The starting design is a 122-residue nanobody modelled against a CP4-like integrase from Enterobacteriaceae, possibly just one domain of that protein.

Target: MKLNARQVDTAKPREKAYQLADGAGLYLEVVPSGSRYWRMKYRFNGKEKRMAFGVYPAVSLAQARALRNKAKKKLAEGIDPSFAKK

Starting nanobody: EVQLQASGGGFVQPGGSLRLSCAASGSTSLPSLVGWFRQAPGKEREFVSAINDDGGTTSYYADSVKGRFTISRDNSKNTVYLQMNSLRAEDTATYYCAPLGTFYDENNPDYWGQGTQVTVSS

Residues are numbered sequentially along each chain, without an antibody numbering scheme. All structures and outcomes here are computed, and none has been checked by experiment.

The nanobody's CDR3 lies along a target strand, with Gly101 and Tyr104 making backbone hydrogen bonds to the target's Phe53 and Ala52. Between them, Phe103 reaches into a largely nonpolar pocket formed by the target's Met51, Phe53, Leu67, Lys70, Ala71 and Pro81, while Glu106 makes salt bridges with the target's Arg39 and Arg50. CDR1 residue Leu33 and framework residue Tyr60 both rest against the target's Ala58. Framework residues Glu44, Arg45 and Phe47 add contacts around the target's Val31, Ser35, Tyr37 and Val55. This design is the first incumbent, and every variant is made from, and compared with, the incumbent of the moment.

Gly101Asp/Glu106Phe is predicted to be very harmful. The variant has no reliably modelled binding position. It adds a charged side chain where the CDR3 backbone meets the target's Phe53 and removes the carboxylate that pairs with two target arginines; either could be responsible.

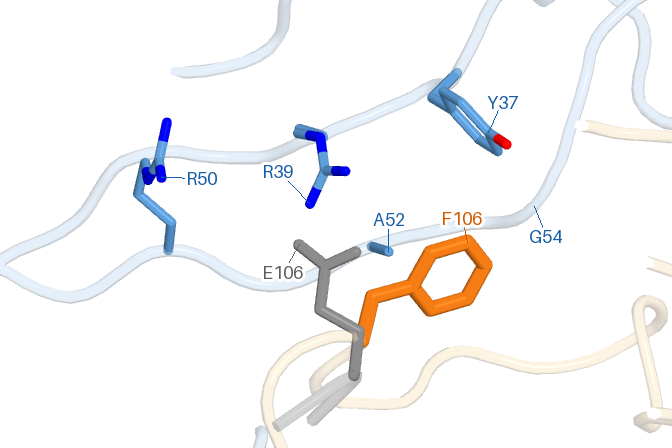
Glu106Phe near Arg39, Arg50 and Ala52, with the old side chain gray, the new one orange and target residues blue. Throughout, dashed lines are the polar contacts of just the one model drawn; some don't hold up in repeat predictions, and the text doesn't count them.

Phe103Tyr/Tyr104Ala is predicted to be harmless but no improvement, so the incumbent stays. Tyr103 keeps the pocket contacts and adds a hydrogen bond to the backbone of the target's Ala71. Ala104 still pairs with the target's Ala52 but no longer reaches Phe53 or Gly54. The two effects may be small, or may cancel.

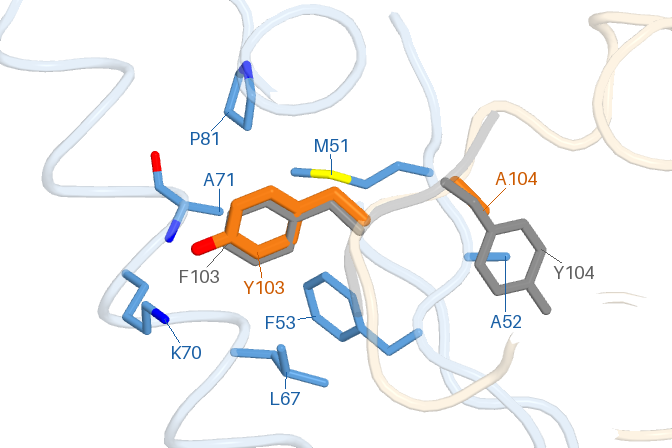
Phe103Tyr/Tyr104Ala with the target's Met51, Ala52, Phe53 and Ala71.

Tyr104Val is predicted to be helpful and gives a new incumbent. Valine keeps the backbone bond and packing with the target's Ala52, while giving up Phe53 and Gly54. Lost contacts do not explain a gain, though valine's β-branched side chain may suit an extended backbone.

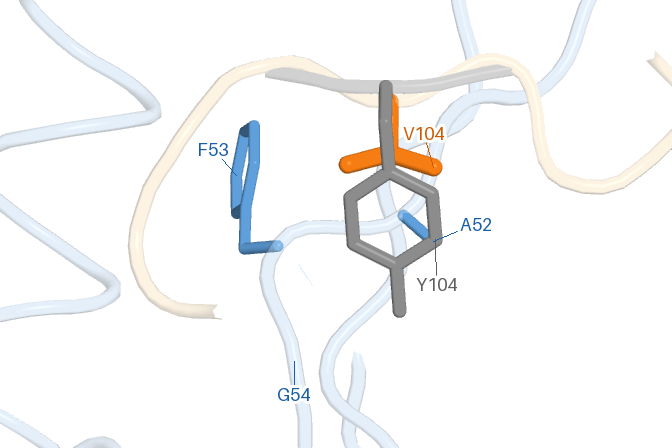
Tyr104Val beside the target's Ala52, Phe53 and Gly54.

Leu33Ile/Thr102Ile is also predicted to be helpful, and both replacements are carried forward. Ile33 sits against the target's Ala58 as leucine did, and Ile102, like threonine, only grazes Ala52, Phe53 and Leu67. The gains appear elsewhere: CDR2 residue Asn52 now hydrogen-bonds to the backbone of the target's Ala58, and CDR3 residue Leu100 meets the target's Gly54. This suggests slightly better seating, attributable to neither replacement alone.

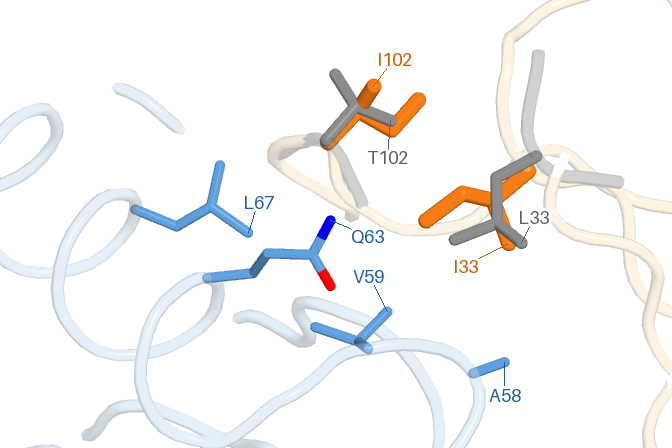
Leu33Ile/Thr102Ile with the target's Ala58, Val59, Gln63 and Leu67.

With Phe103Ile the predicted effect is helpful, and the incumbent changes again. Isoleucine retains the target's Met51, Phe53, Lys70, Ala71 and Pro81, dropping Leu67 and Lys74, which phenylalanine had also come to touch. A compact, β-branched group may fit this pocket while favoring the strand-like shape of CDR3.

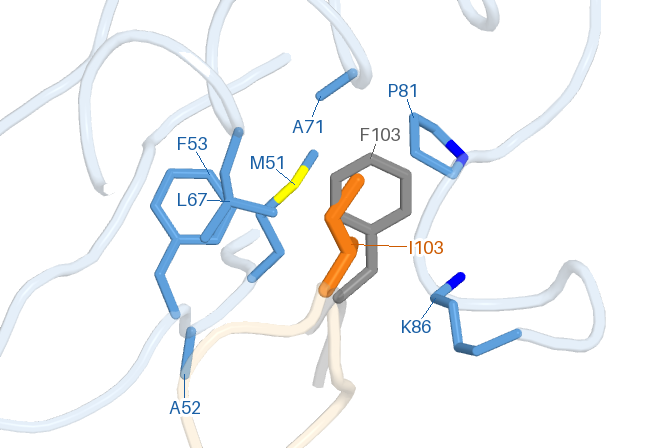
Phe103Ile among the target's Met51, Phe53, Leu67, Ala71 and Pro81.

Gly101Trp is predicted to be severely harmful. The backbone bond to the target's Phe53 survives, and the indole finds Val59, Gln63 and Leu67. However, the nanobody's Asn52 loses its bond to the target's Ala58, while framework residues Arg45 and Phe47 bond to the target's Tyr37 and Ser35, as they did at the start. Bulk here seems to shift the whole nanobody.

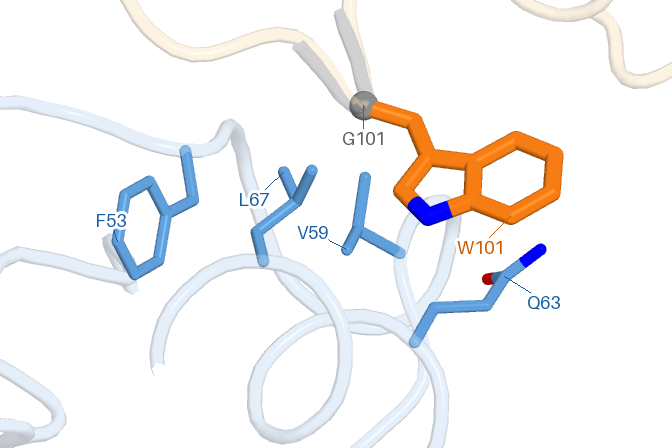
Gly101Trp with the target's Phe53, Val59, Gln63 and Leu67.

Ile103Trp is predicted to be harmful. Tryptophan keeps all of isoleucine's partners, adds the target's Leu67, Lys74 and Ala84, and hydrogen-bonds to the Leu67 backbone. The added contacts do not account for the result, but the large ring may fit the pocket less comfortably.

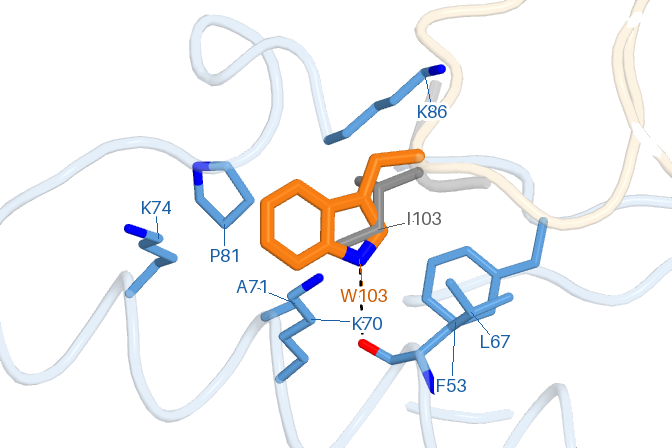
Ile103Trp among the target's Phe53, Leu67, Lys70, Lys74 and Pro81.

For Ile103Leu, the prediction is likewise harmful. Leucine trades the target's Pro81 for Leu67 and Lys74, and the neighboring Val104 stops packing against the target's Ala52. Since leucine and isoleucine are isomers, the position of the branch probably matters beyond size and hydrophobicity.

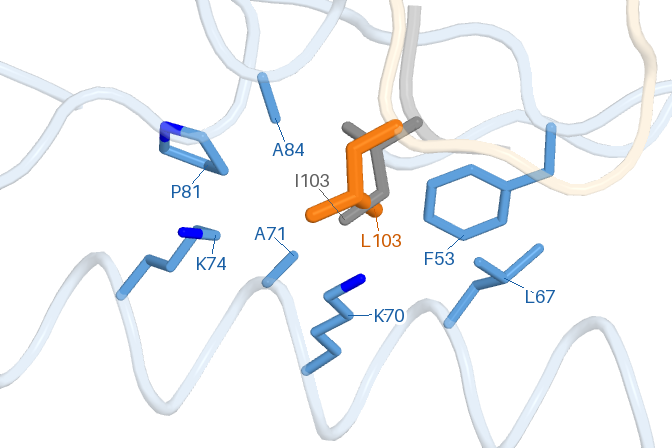
Ile103Leu with the target's Phe53, Leu67, Lys74 and Pro81.

Ile33Tyr is predicted to be strongly harmful. Tyrosine leaves the target's Ala58 to pack and hydrogen-bond with Gln63, and the nanobody's Leu100 comes away from the target's Gly54. Framework residues Phe37, Arg45 and Phe47 gain contacts with the target's Tyr37 and Ser35. The ring appears too large for the spot beside Ala58, forcing a different seating.

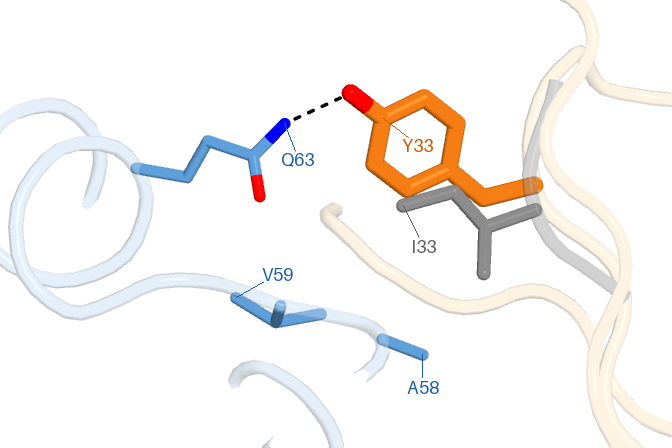
Ile33Tyr near the target's Ala58, Val59 and Gln63.

Val104Tyr/Asp105Phe is predicted to be helpful, and this variant becomes the incumbent. The restored tyrosine again covers the target's Ala52, Phe53 and Gly54. Where Asp105 only brushed the target's Ser82, Phe105 lies against Tyr42, Arg50, Met51, Pro81 and Ser82, although Ile103 gives up its own contact with Pro81. This broad patch offers an aromatic ring plenty of nonpolar surface and is a plausible source of the gain, but the two replacements are not separated.

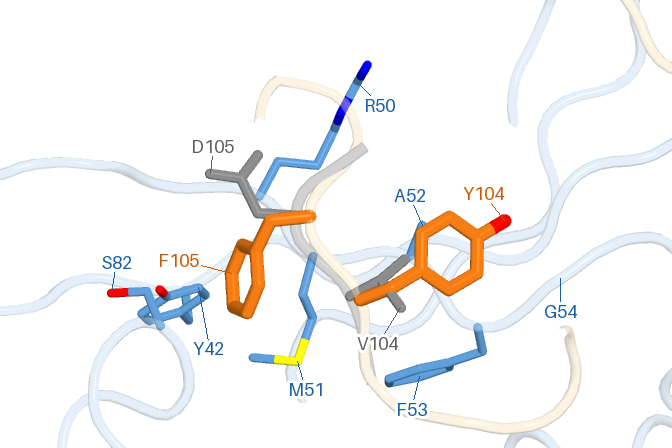
Val104Tyr/Asp105Phe with the target's Tyr42, Arg50, Met51, Phe53 and Ser82.

Ile33Trp/Phe105Met is predicted to be highly harmful. No dependable bound arrangement emerges, so there are no new contacts to read. Crowding beside the target's Ala58 would agree with the Tyr33 result, but losing the ring against the target's Tyr42 and Met51 could also contribute.

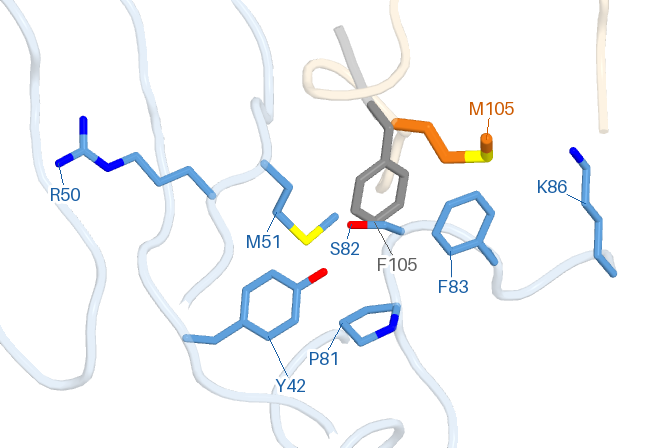
Phe105Met near the target's Tyr42, Arg50, Met51 and Pro81.

The pair Leu100Phe/Ile103Trp is predicted to be very harmful. Phe100 extends beyond the target's Gly54 to Val55, Ala58 and Val59, and Trp103 adds Lys74 and Pro81. Tryptophan at 103 was already unfavorable alone in an earlier incumbent, so the part played by Phe100 is uncertain.

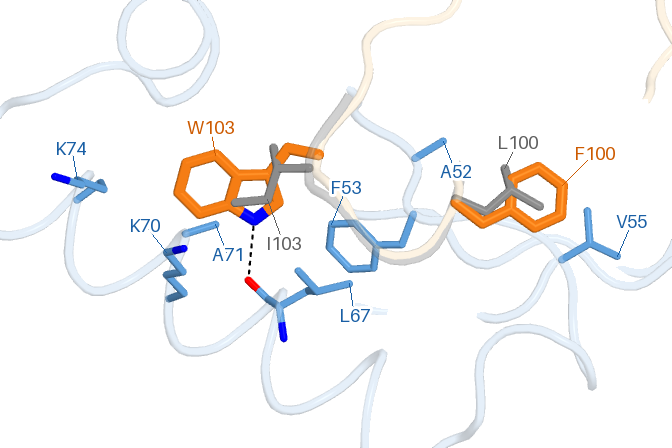
Leu100Phe/Ile103Trp with the target's Phe53, Val55, Lys70 and Lys74.

Ile102Phe/Ile103Phe is predicted to be markedly harmful too. Phe102 reaches the target's Lys86, and Phe103 picks up Leu67 and Pro81. Meanwhile the nanobody's Phe105 loses the target's Tyr42, Met51 and Pro81, which suggests that the two added rings displace this part of CDR3.

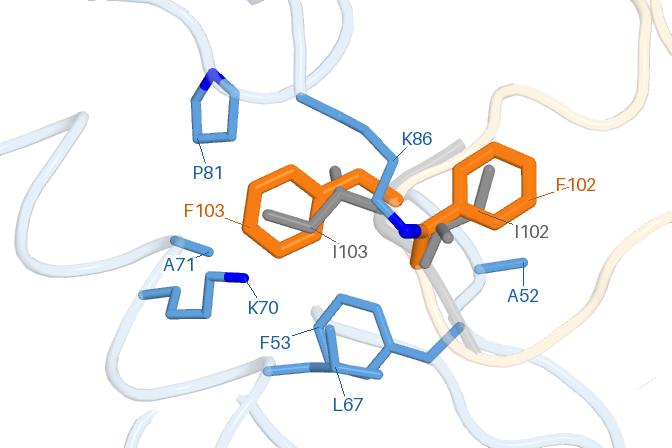
Ile102Phe/Ile103Phe with the target's Phe53, Leu67, Pro81 and Lys86.

For Ile103Glu, the predicted effect is severely harmful. Glutamate keeps isoleucine's four target partners and adds a hydrogen bond to the Ala71 backbone and a salt bridge with Lys74. These probably fail to repay the cost of stripping water from a charge in a mostly nonpolar pocket.

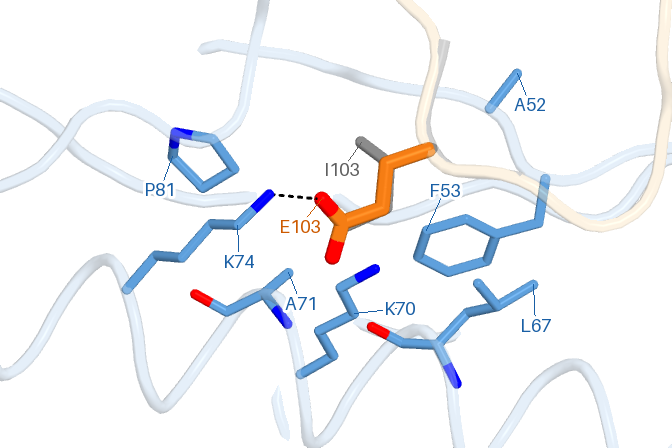
Ile103Glu among the target's Phe53, Lys70, Ala71 and Lys74.

Tyr104Trp/Phe105Thr is predicted to be very harmful. Trp104 loses the backbone bond to the target's Ala52 and contacts Lys85 instead of the strand. Thr105 keeps only Met51 of phenylalanine's partners, and Glu106 loses its salt bridge with the target's Arg50. This stretch of CDR3 seems to peel away, though which replacement drives that is unresolved.

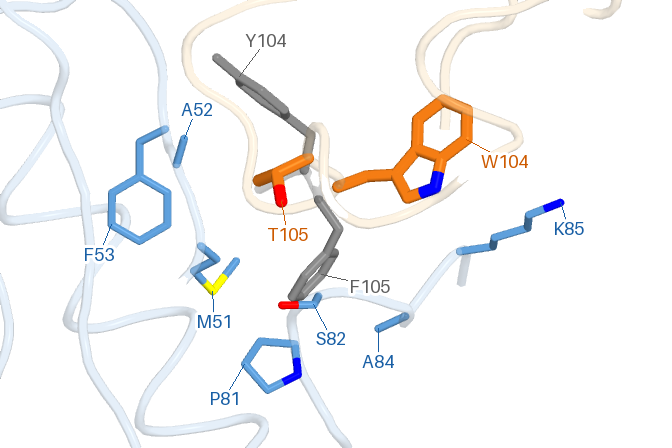
Tyr104Trp/Phe105Thr with the target's Met51, Ala52, Phe53 and Lys85.

Tyr104Leu is predicted to be strongly harmful. Leucine holds on to the target's Ala52 but not Phe53 or Gly54. The nanobody's Asn52, Leu100 and Ile103 also lose contacts with the target's Ala58, Gly54 and Met51, respectively. Valine lacked the same ring contacts and did well beside Asp105, so their loss is an incomplete explanation; leucine's shape or the presence of Phe105 may matter.

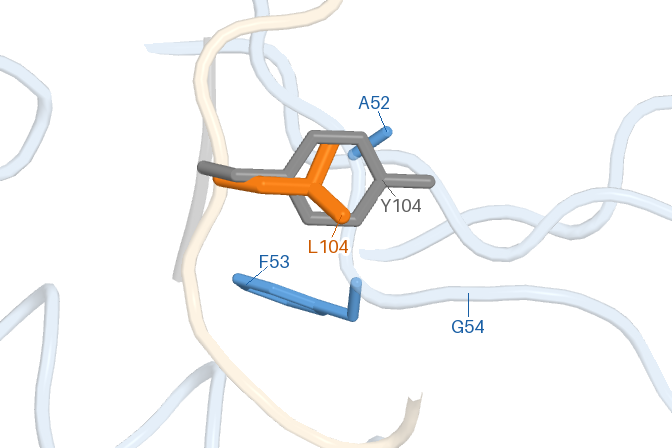
Tyr104Leu beside the target's Ala52, Phe53 and Gly54.

Ile33Phe is predicted to be highly harmful. With the isoleucine against the target's Ala58 replaced, the nanobody has no reliable placement. Together with the tyrosine and tryptophan variants, this suggests there is little room for an aromatic ring here.

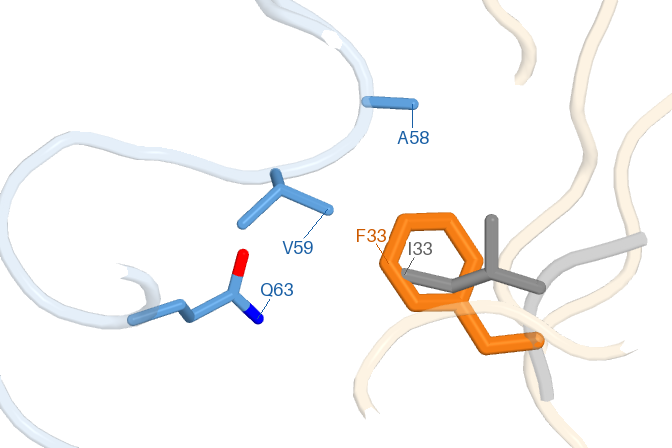
Ile33Phe near the target's Ala58, Val59 and Gln63.

The best design overall is the incumbent formed by Val104Tyr/Asp105Phe. It differs from the start by Leu33Ile/Thr102Ile/Phe103Ile/Asp105Phe, with Tyr104 back in place. Its interface is modelled with confidence and predicted to be far better than the starting one.

Final nanobody: EVQLQASGGGFVQPGGSLRLSCAASGSTSLPSIVGWFRQAPGKEREFVSAINDDGGTTSYYADSVKGRFTISRDNSKNTVYLQMNSLRAEDTATYYCAPLGIIYFENNPDYWGQGTQVTVSS

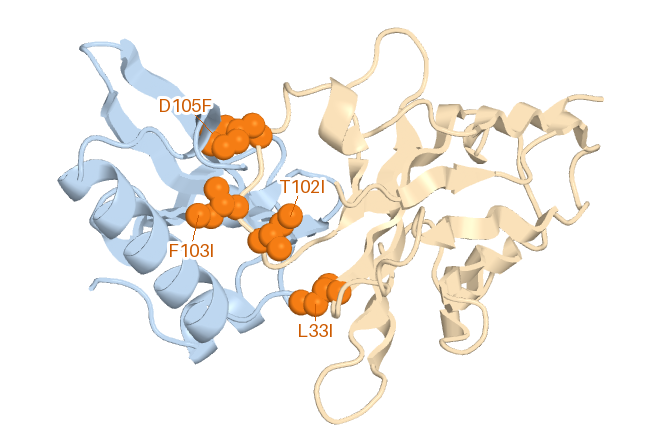
The whole final complex, with the target pale blue, the nanobody pale orange and side chains that differ from the start as orange spheres.

For this target, the predictions favor a CDR3 that pairs with the target's Ala52 and Phe53 through the backbone at positions 104 and 101, with glycine kept at 101. Position 103 does best with a compact, β-branched, nonpolar isoleucine. An aromatic Phe105 covers the target's Tyr42, Arg50, Met51 and Pro81, and beside it tyrosine is the best residue tried at 104, although valine is preferred next to Asp105. Glu106 complements the target's Arg39 and Arg50, but is never varied alone.

Around the target's Ala58, the favored design has an aliphatic Ile33, supported by the nanobody's Asn52 and Tyr60. Leu100 covers the target's Gly54, and framework residues Phe37 and Phe47 meet the target's Val55. The predictions argue against aromatics at 33, bulk at 101, leucine at 104, and a negative charge, a large ring or leucine at 103. Extra contacts alone are a poor guide, since several variants that add them are predicted to make a worse interface.